Designing a minibinder against a DUF1059 domain-containing protein

The target is a DUF1059 domain-containing protein from a Solirubrobacterales bacterium, or possibly one domain of it. Its sequence is: MATTVFDCAKVPEEKNCSVKIVGERRDVLKAAHDHLVSTHGLQAGSELKKKVTQAVDEHQSQKYGLWYN

The site includes a strand and a neighbouring helix. The starting binder has 80 residues: NRTLIIIFRTEHFVIVIEANRRNRRLAIALIRFLFRRLRRRRRRRRRRSRRRIRRIIREYARRAGLPDVRIVIVPRRLPQ

The predicted pose of the binder on its target:
Amino acid sequence: MATTVFDCAKVPEEKNCSVKIVGERRDVLKAAHDHLVSTHGLQAGSELKKKVTQAVDEHQSQKYGLWYN
Amino acid sequence: NRTLIIIFRTEHFVIVIEANRRNRRLAIALIRFLFRRLRRRRRRRRRRSRRRIRRIIREYARRAGLPDVRIVIVPRRLPQ
């Protein structure tokens, strides 16, 4: 039951968006994609899904990096 | 059941929406609606903003049928 975070500001096109979505990975990926299409008008599809996945994975890496200080 | 928390930060408030798989799309639509309504932040200054946001959310939820969506609005201290 891992908690996944999507940070909309991690999407290069949307650095000014403060939306975060938290929950189970599969649900977060779906919600984030829908958010980007609905709110920001980005093109739905596999390229956007890749950007969502990258943003989620980048956020997790950053979080874990702070663990070993 | 309670699978998503959506956090939307504005200049003066943090809006937290708790949604599930059944109402996920409606929660995303609410975010779009708030994003559009609150982009005119230059007009939003005082207490009226929080009360207005709650009224807007209640009206949207009533019309859209957003059962199980819990919405919390928290004041935010600027600047850091």

The binder's first strand pairs with the target's, with backbone hydrogen bonds from I5 and I7 to target V22 and K20. Binder L4, I6 and F8 add side-chain packing, while the binder's first helix lies along the target helix from A31 to H40. All structures here are computed rather than measured, as is every judgment of whether binding rises, falls or holds. Mutations are always in the binder, and each variant is compared with the working design, the best so far.

The L4V, R9H, I28V variant is predicted to be an equivalent binder, so the starting design stays. V4 keeps target D27 but loses V28, and binder V28 keeps target D34 and H35 but loses A31. H9 adds hydrogen bonding to target S18, and binder V14 and V16 reach target Y68, so gains may offset losses.

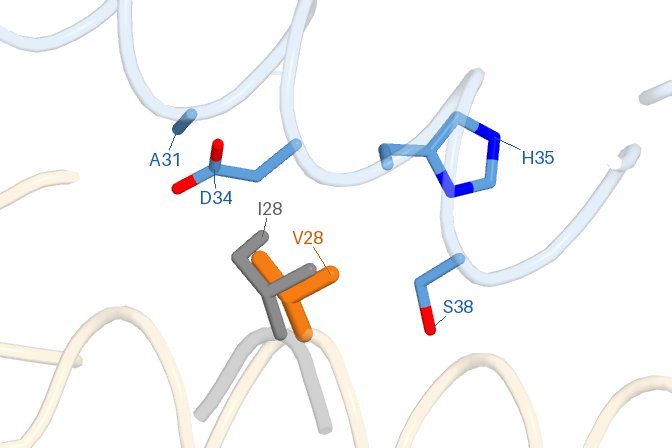
I28V near target A31, D34 and H35, with the old side chain gray, the new one orange and target residues blue. In every panel, a dashed line is a polar contact in that particular model; the discussion ignores those that don't recur across predictions.

Our model suggests that R21M with I28L leaves recognition about the same, and neither is kept. In its loop, M21 rests against target D27 as arginine did. L28 loses target A31 but holds D34 and H35, so another branched hydrocarbon seems acceptable here.

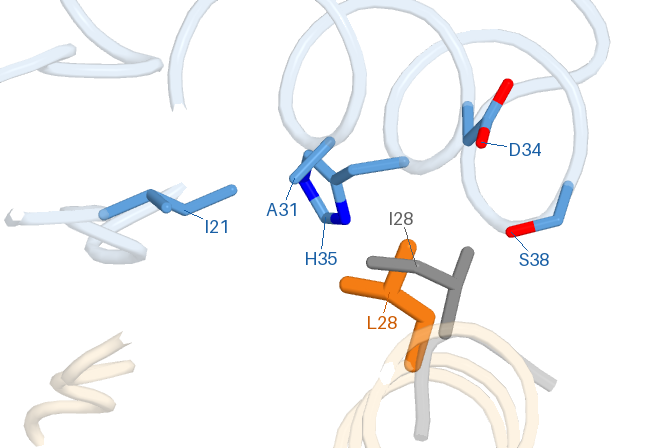
I28L beside target A31, D34 and H35.

The I31F, R32V variant is expected to lose a great deal of affinity. In the binder helix, I31 only grazed the target, while R32 hydrogen bonded to the backbone of target S38 and lay against T39. The variant cannot be placed reliably, and either added bulk or the loss of arginine could be responsible.

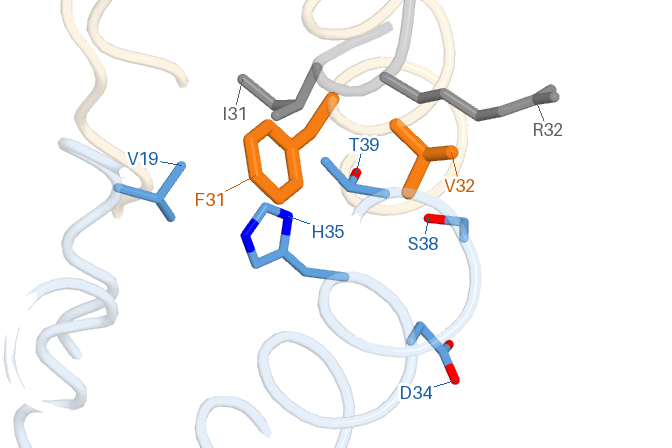
I31F and R32V with target V19, H35, S38 and T39.

The I7V, F8L, R24K variant is a far weaker binder in the prediction, with no dependable pose. I7 paired with target K20, F8 covered target V19, and R24 formed a salt bridge with target D34. Valine can preserve backbone bonding and lysine the charge, which makes the lost ring a suspect, though an unproven one.

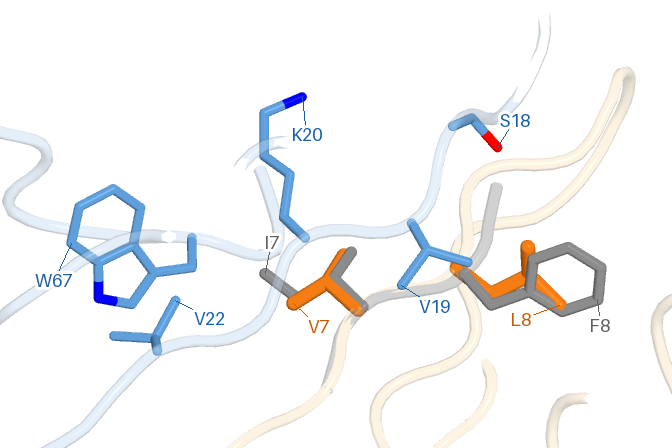
I7V and F8L near target S18, V19 and K20.

Our model suggests that I28M with F35R hinders recognition. M28 retains target H35 but lets go of A31 and D34. F35 lay against target T39 and H40, which arginine merely brushes, so a flexible, charged chain seems a poor substitute for the ring.

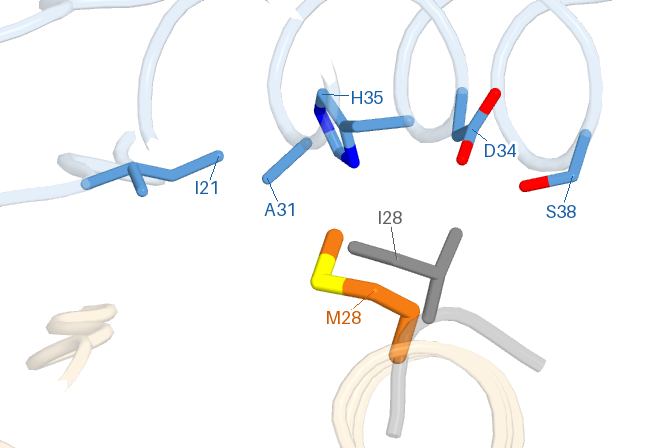
I28M facing target A31, D34 and H35.

The I31V, R32K variant roughly keeps its predicted affinity and is not adopted. Position 31 remains marginal to the interface. K32 gives up the hydrogen bond to target S38 but still lies on T39, suggesting that a long, positive side chain can manage without that bond.

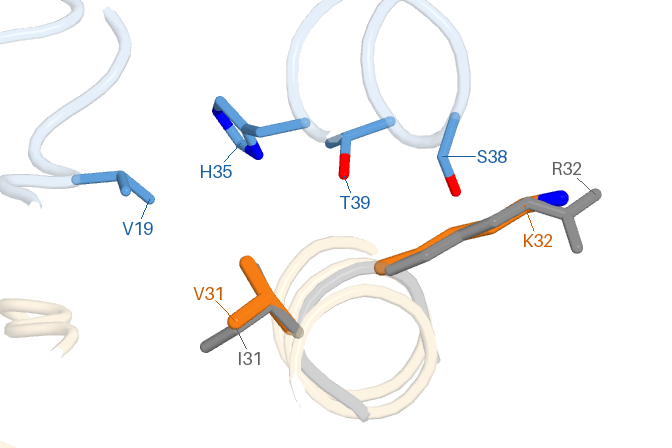
R32K and I31V with target V19, H35, S38 and T39.

The L4F, I28Q variant is modelled as a much weaker binder. F4 contacts target D27 and A31 rather than D27 and V28, and Q28 hydrogen bonds to the backbone of target A31. These contacts do not explain so large a drop, though crowding by the ring or burial of a polar amide might.

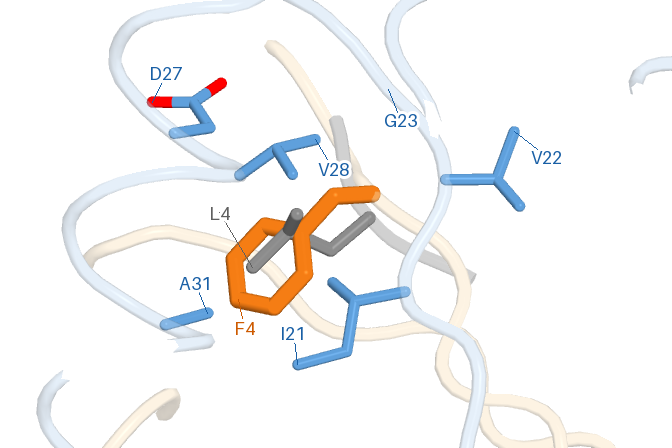
L4F among target I21, D27, V28 and A31.

Our model suggests that L4E with F8A severely hinders recognition, leaving no convincing complex. Glutamate puts a negative charge where leucine met target D27 and V28, inviting repulsion from the aspartate. Alanine removes the ring that covered target V19. Both plausibly undermine the binder strand's packing.

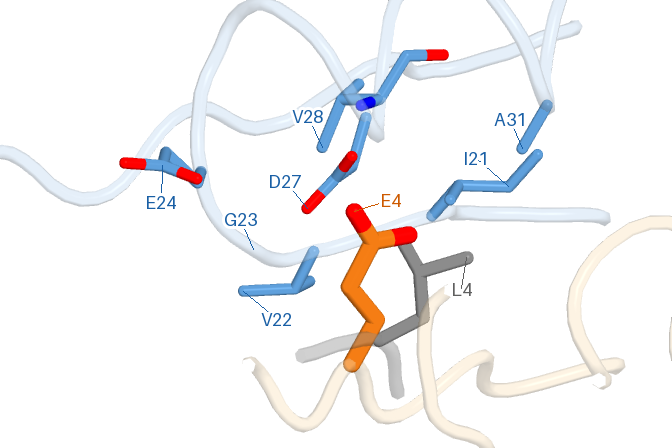
L4E laid onto the earlier pose, near target I21, D27 and V28.

The T3P, V74L variant gains predicted affinity and becomes the working design. Both positions are in loops. P3 only skims target V22 and G23, as threonine did, and position 74 makes no lasting contact either way. The contacts offer no explanation, although proline might stiffen the approach to the binder's first strand.

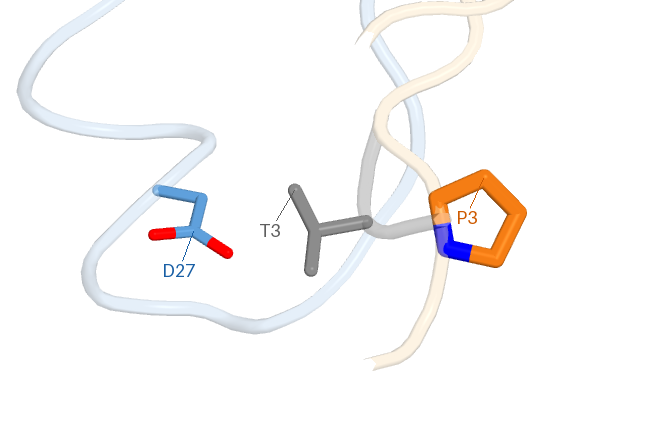
T3P shown with target D27.

The I6V, R32Q variant, set against this new working design, is a weaker binder by prediction. V6 still meets target I21, and Q32 keeps the hydrogen bond to target S38 but no longer rests on T39. Since lysine was tolerated, reach or charge may matter more than that bond, but the smaller valine could also contribute.

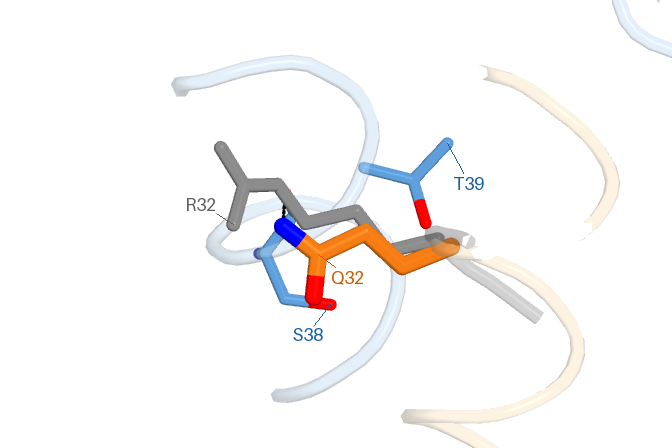
R32Q beside target S38 and T39.

Our model suggests that L4N with I6V greatly hinders recognition. In the working design, L4 and I6 both lean on target I21, and L4 also on target D27 and V28. No reliable pose emerges, perhaps because this greasy cluster becomes both smaller and more polar.

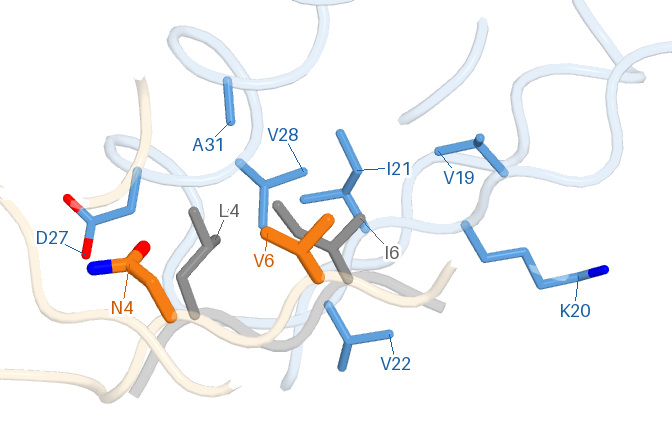
L4N and I6V laid onto the earlier pose, near target I21, D27 and V28.

The L4K, F35V variant loses much of its computed affinity, and its placement is uncertain. Lysine might pair with target D27, but it would also bring charge against the nonpolar I21 and V28. Meanwhile, valine removes the ring that met target T39 and H40, so two separate patches may suffer together.

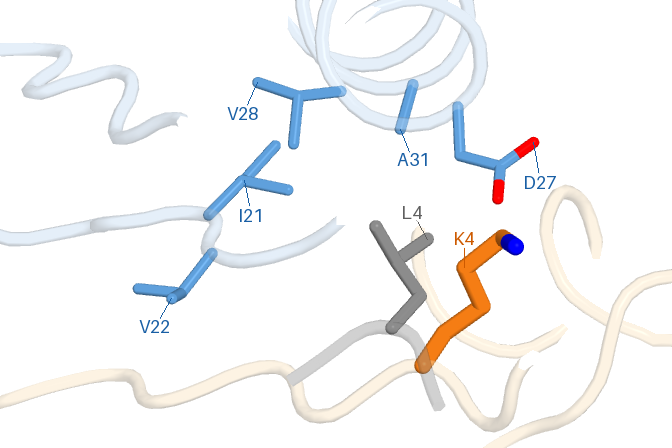
L4K laid onto the earlier pose, beside target I21, D27 and V28.

The L4N, R9M variant is predicted to be a far weaker binder, again without a trustworthy pose. R9 bonded to target S18 through its own backbone, which methionine could also do. Suspicion therefore falls more on asparagine, a polar replacement for the leucine against target I21 and V28.

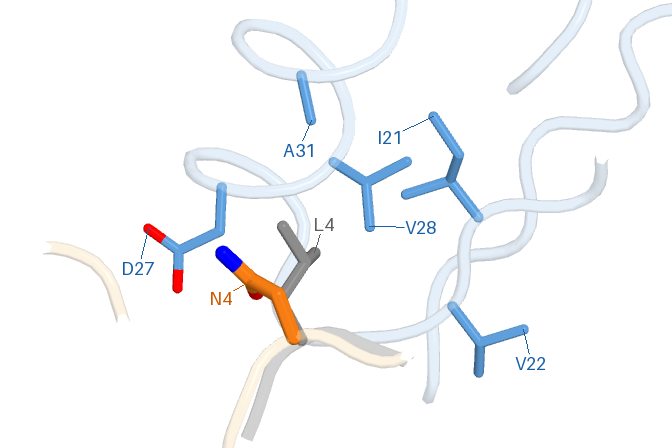
L4N laid onto the earlier pose, with target I21, D27 and V28.

Our model suggests that L4I with I28E strongly hinders recognition. I4 keeps target D27 but loses I21 and V28. E28 hydrogen bonds to target H35 but leaves A31 and D34, and binder R32 loses its bond to target S38. A carboxylate near target D34 may cost more than the new hydrogen bond returns.

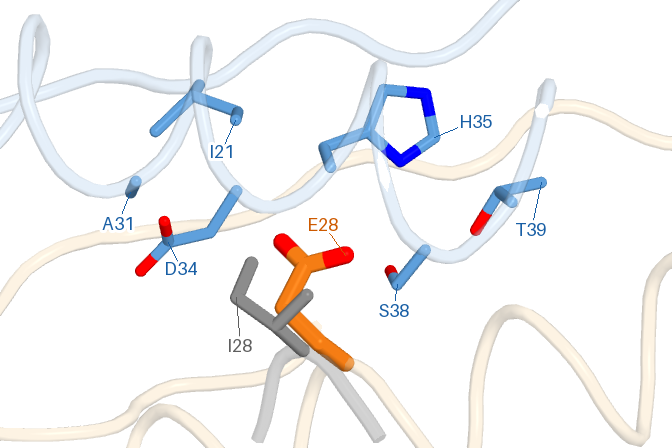
I28E near target A31, D34, H35 and S38.

The F35Y, R36F variant gains affinity in the model, and both mutations are carried forward. Y35 preserves the ring's contacts with target T39 and H40 and extends to C17. F36 settles against target T39, where arginine had no consistent partner. Broader aromatic cover at the end of the target helix probably outweighs binder I28 slipping off target D34.

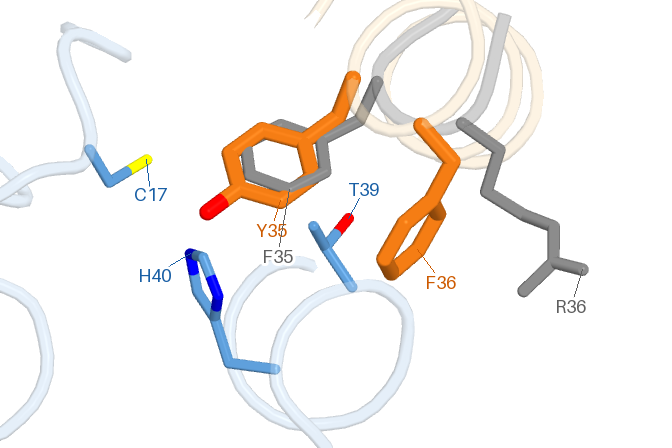
F35Y and R36F with target C17, T39 and H40.

The L4V, E18R, I28V variant is predicted to be a stronger binder and becomes the working design. V4 only brushes the surface that leucine covered, and binder V28 trades target A31 for D34 while keeping H35. On the second strand, R18 hydrogen bonds to the backbone of target W67, whereas glutamate had no steady contact. Binder R2 also engages target A2, T3 and Y68. Both valines appeared earlier in a neutral variant, which points toward E18R without isolating it.

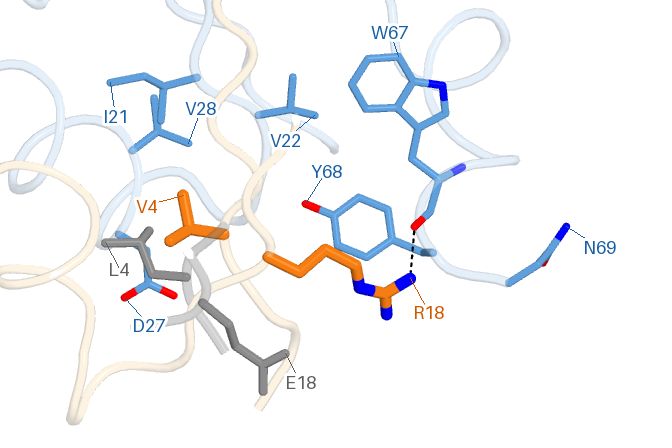
L4V and E18R with target I21, D27, V28, W67 and Y68.

Our model suggests that F8L, R9H and V16I together hinder recognition. L8 scarcely reaches target V19, while H9 adds a hydrogen bond to target S18 and I16 stays on target W67. Binder R2 and P3 also lose interactions with target Y68. The missing ring is a likely cause, consistent with the earlier replacements of F8.

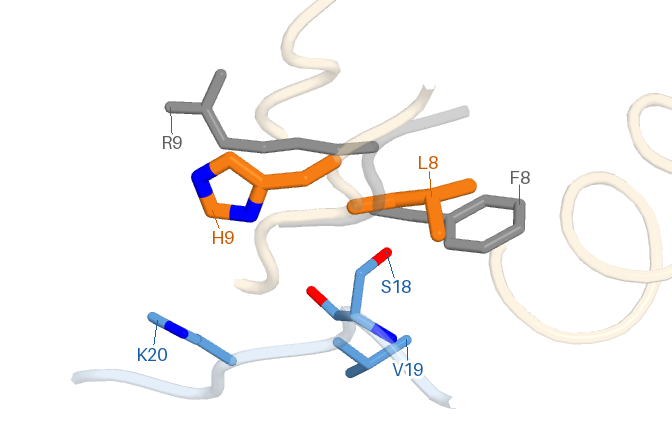
R9H and F8L along target S18, V19 and K20.

The R21F, R25F variant is expected to lose affinity. R21 formed salt bridges with target E24 and D27, which phenylalanine cannot replace, and F21 finds no stable contact. Position 25 just grazes target D34 before and after, while binder R2 loses contacts with the target's N terminus. The lost charge pairing probably contributes.

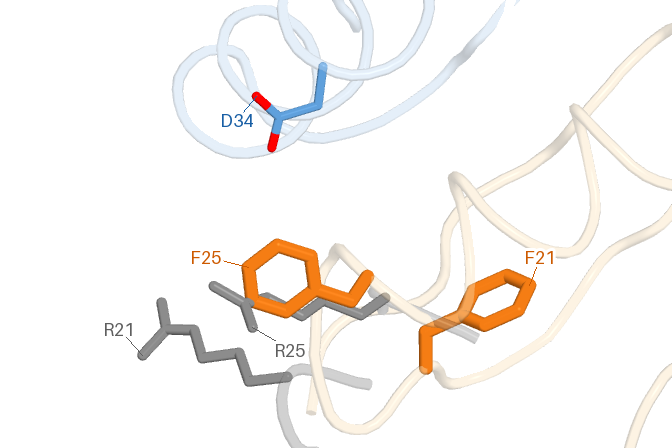
R21F and R25F with target D34, the old binder laid onto the new pose.

The best design overall therefore carries T3P, L4V, E18R, I28V, F35Y, R36F and V74L. It is predicted to bind far better than the start, and its interface is modelled with confidence. Its sequence is: NRPVIIIFRTEHFVIVIRANRRNRRLAVALIRFLYFRLRRRRRRRRRRSRRRIRRIIREYARRAGLPDVRIVILPRRLPQ

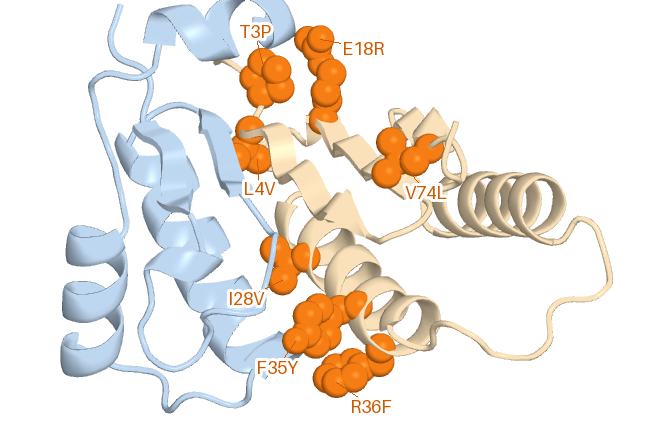
The final complex, with the target pale blue, the binder pale orange and side chains that differ from the start as orange spheres.

The predictions favor a binder strand that hydrogen bonds along target S18 to V22, with isoleucine at position 6 against target I21 and phenylalanine at 8 over target V19. Position 4 accepts leucine or valine. On the binder helix, they favor a branched hydrocarbon at 28 against target H35, a long positive side chain at 32 near target S38 and T39, and aromatic rings at 35 and 36 around target T39. Arginines complete the interface, with binder R18 reaching the backbone of target W67, and binder R21 and R24 pairing with the target's acidic E24, D27 and D34.

Because the mutations came in groups, these preferences are inferences. With that caution, the predictions argue against polar or charged residues at binder positions 4 and 28, against removing the rings at 8 and 35, and against giving up the positive charge at 32, or at 21 once it forms salt bridges.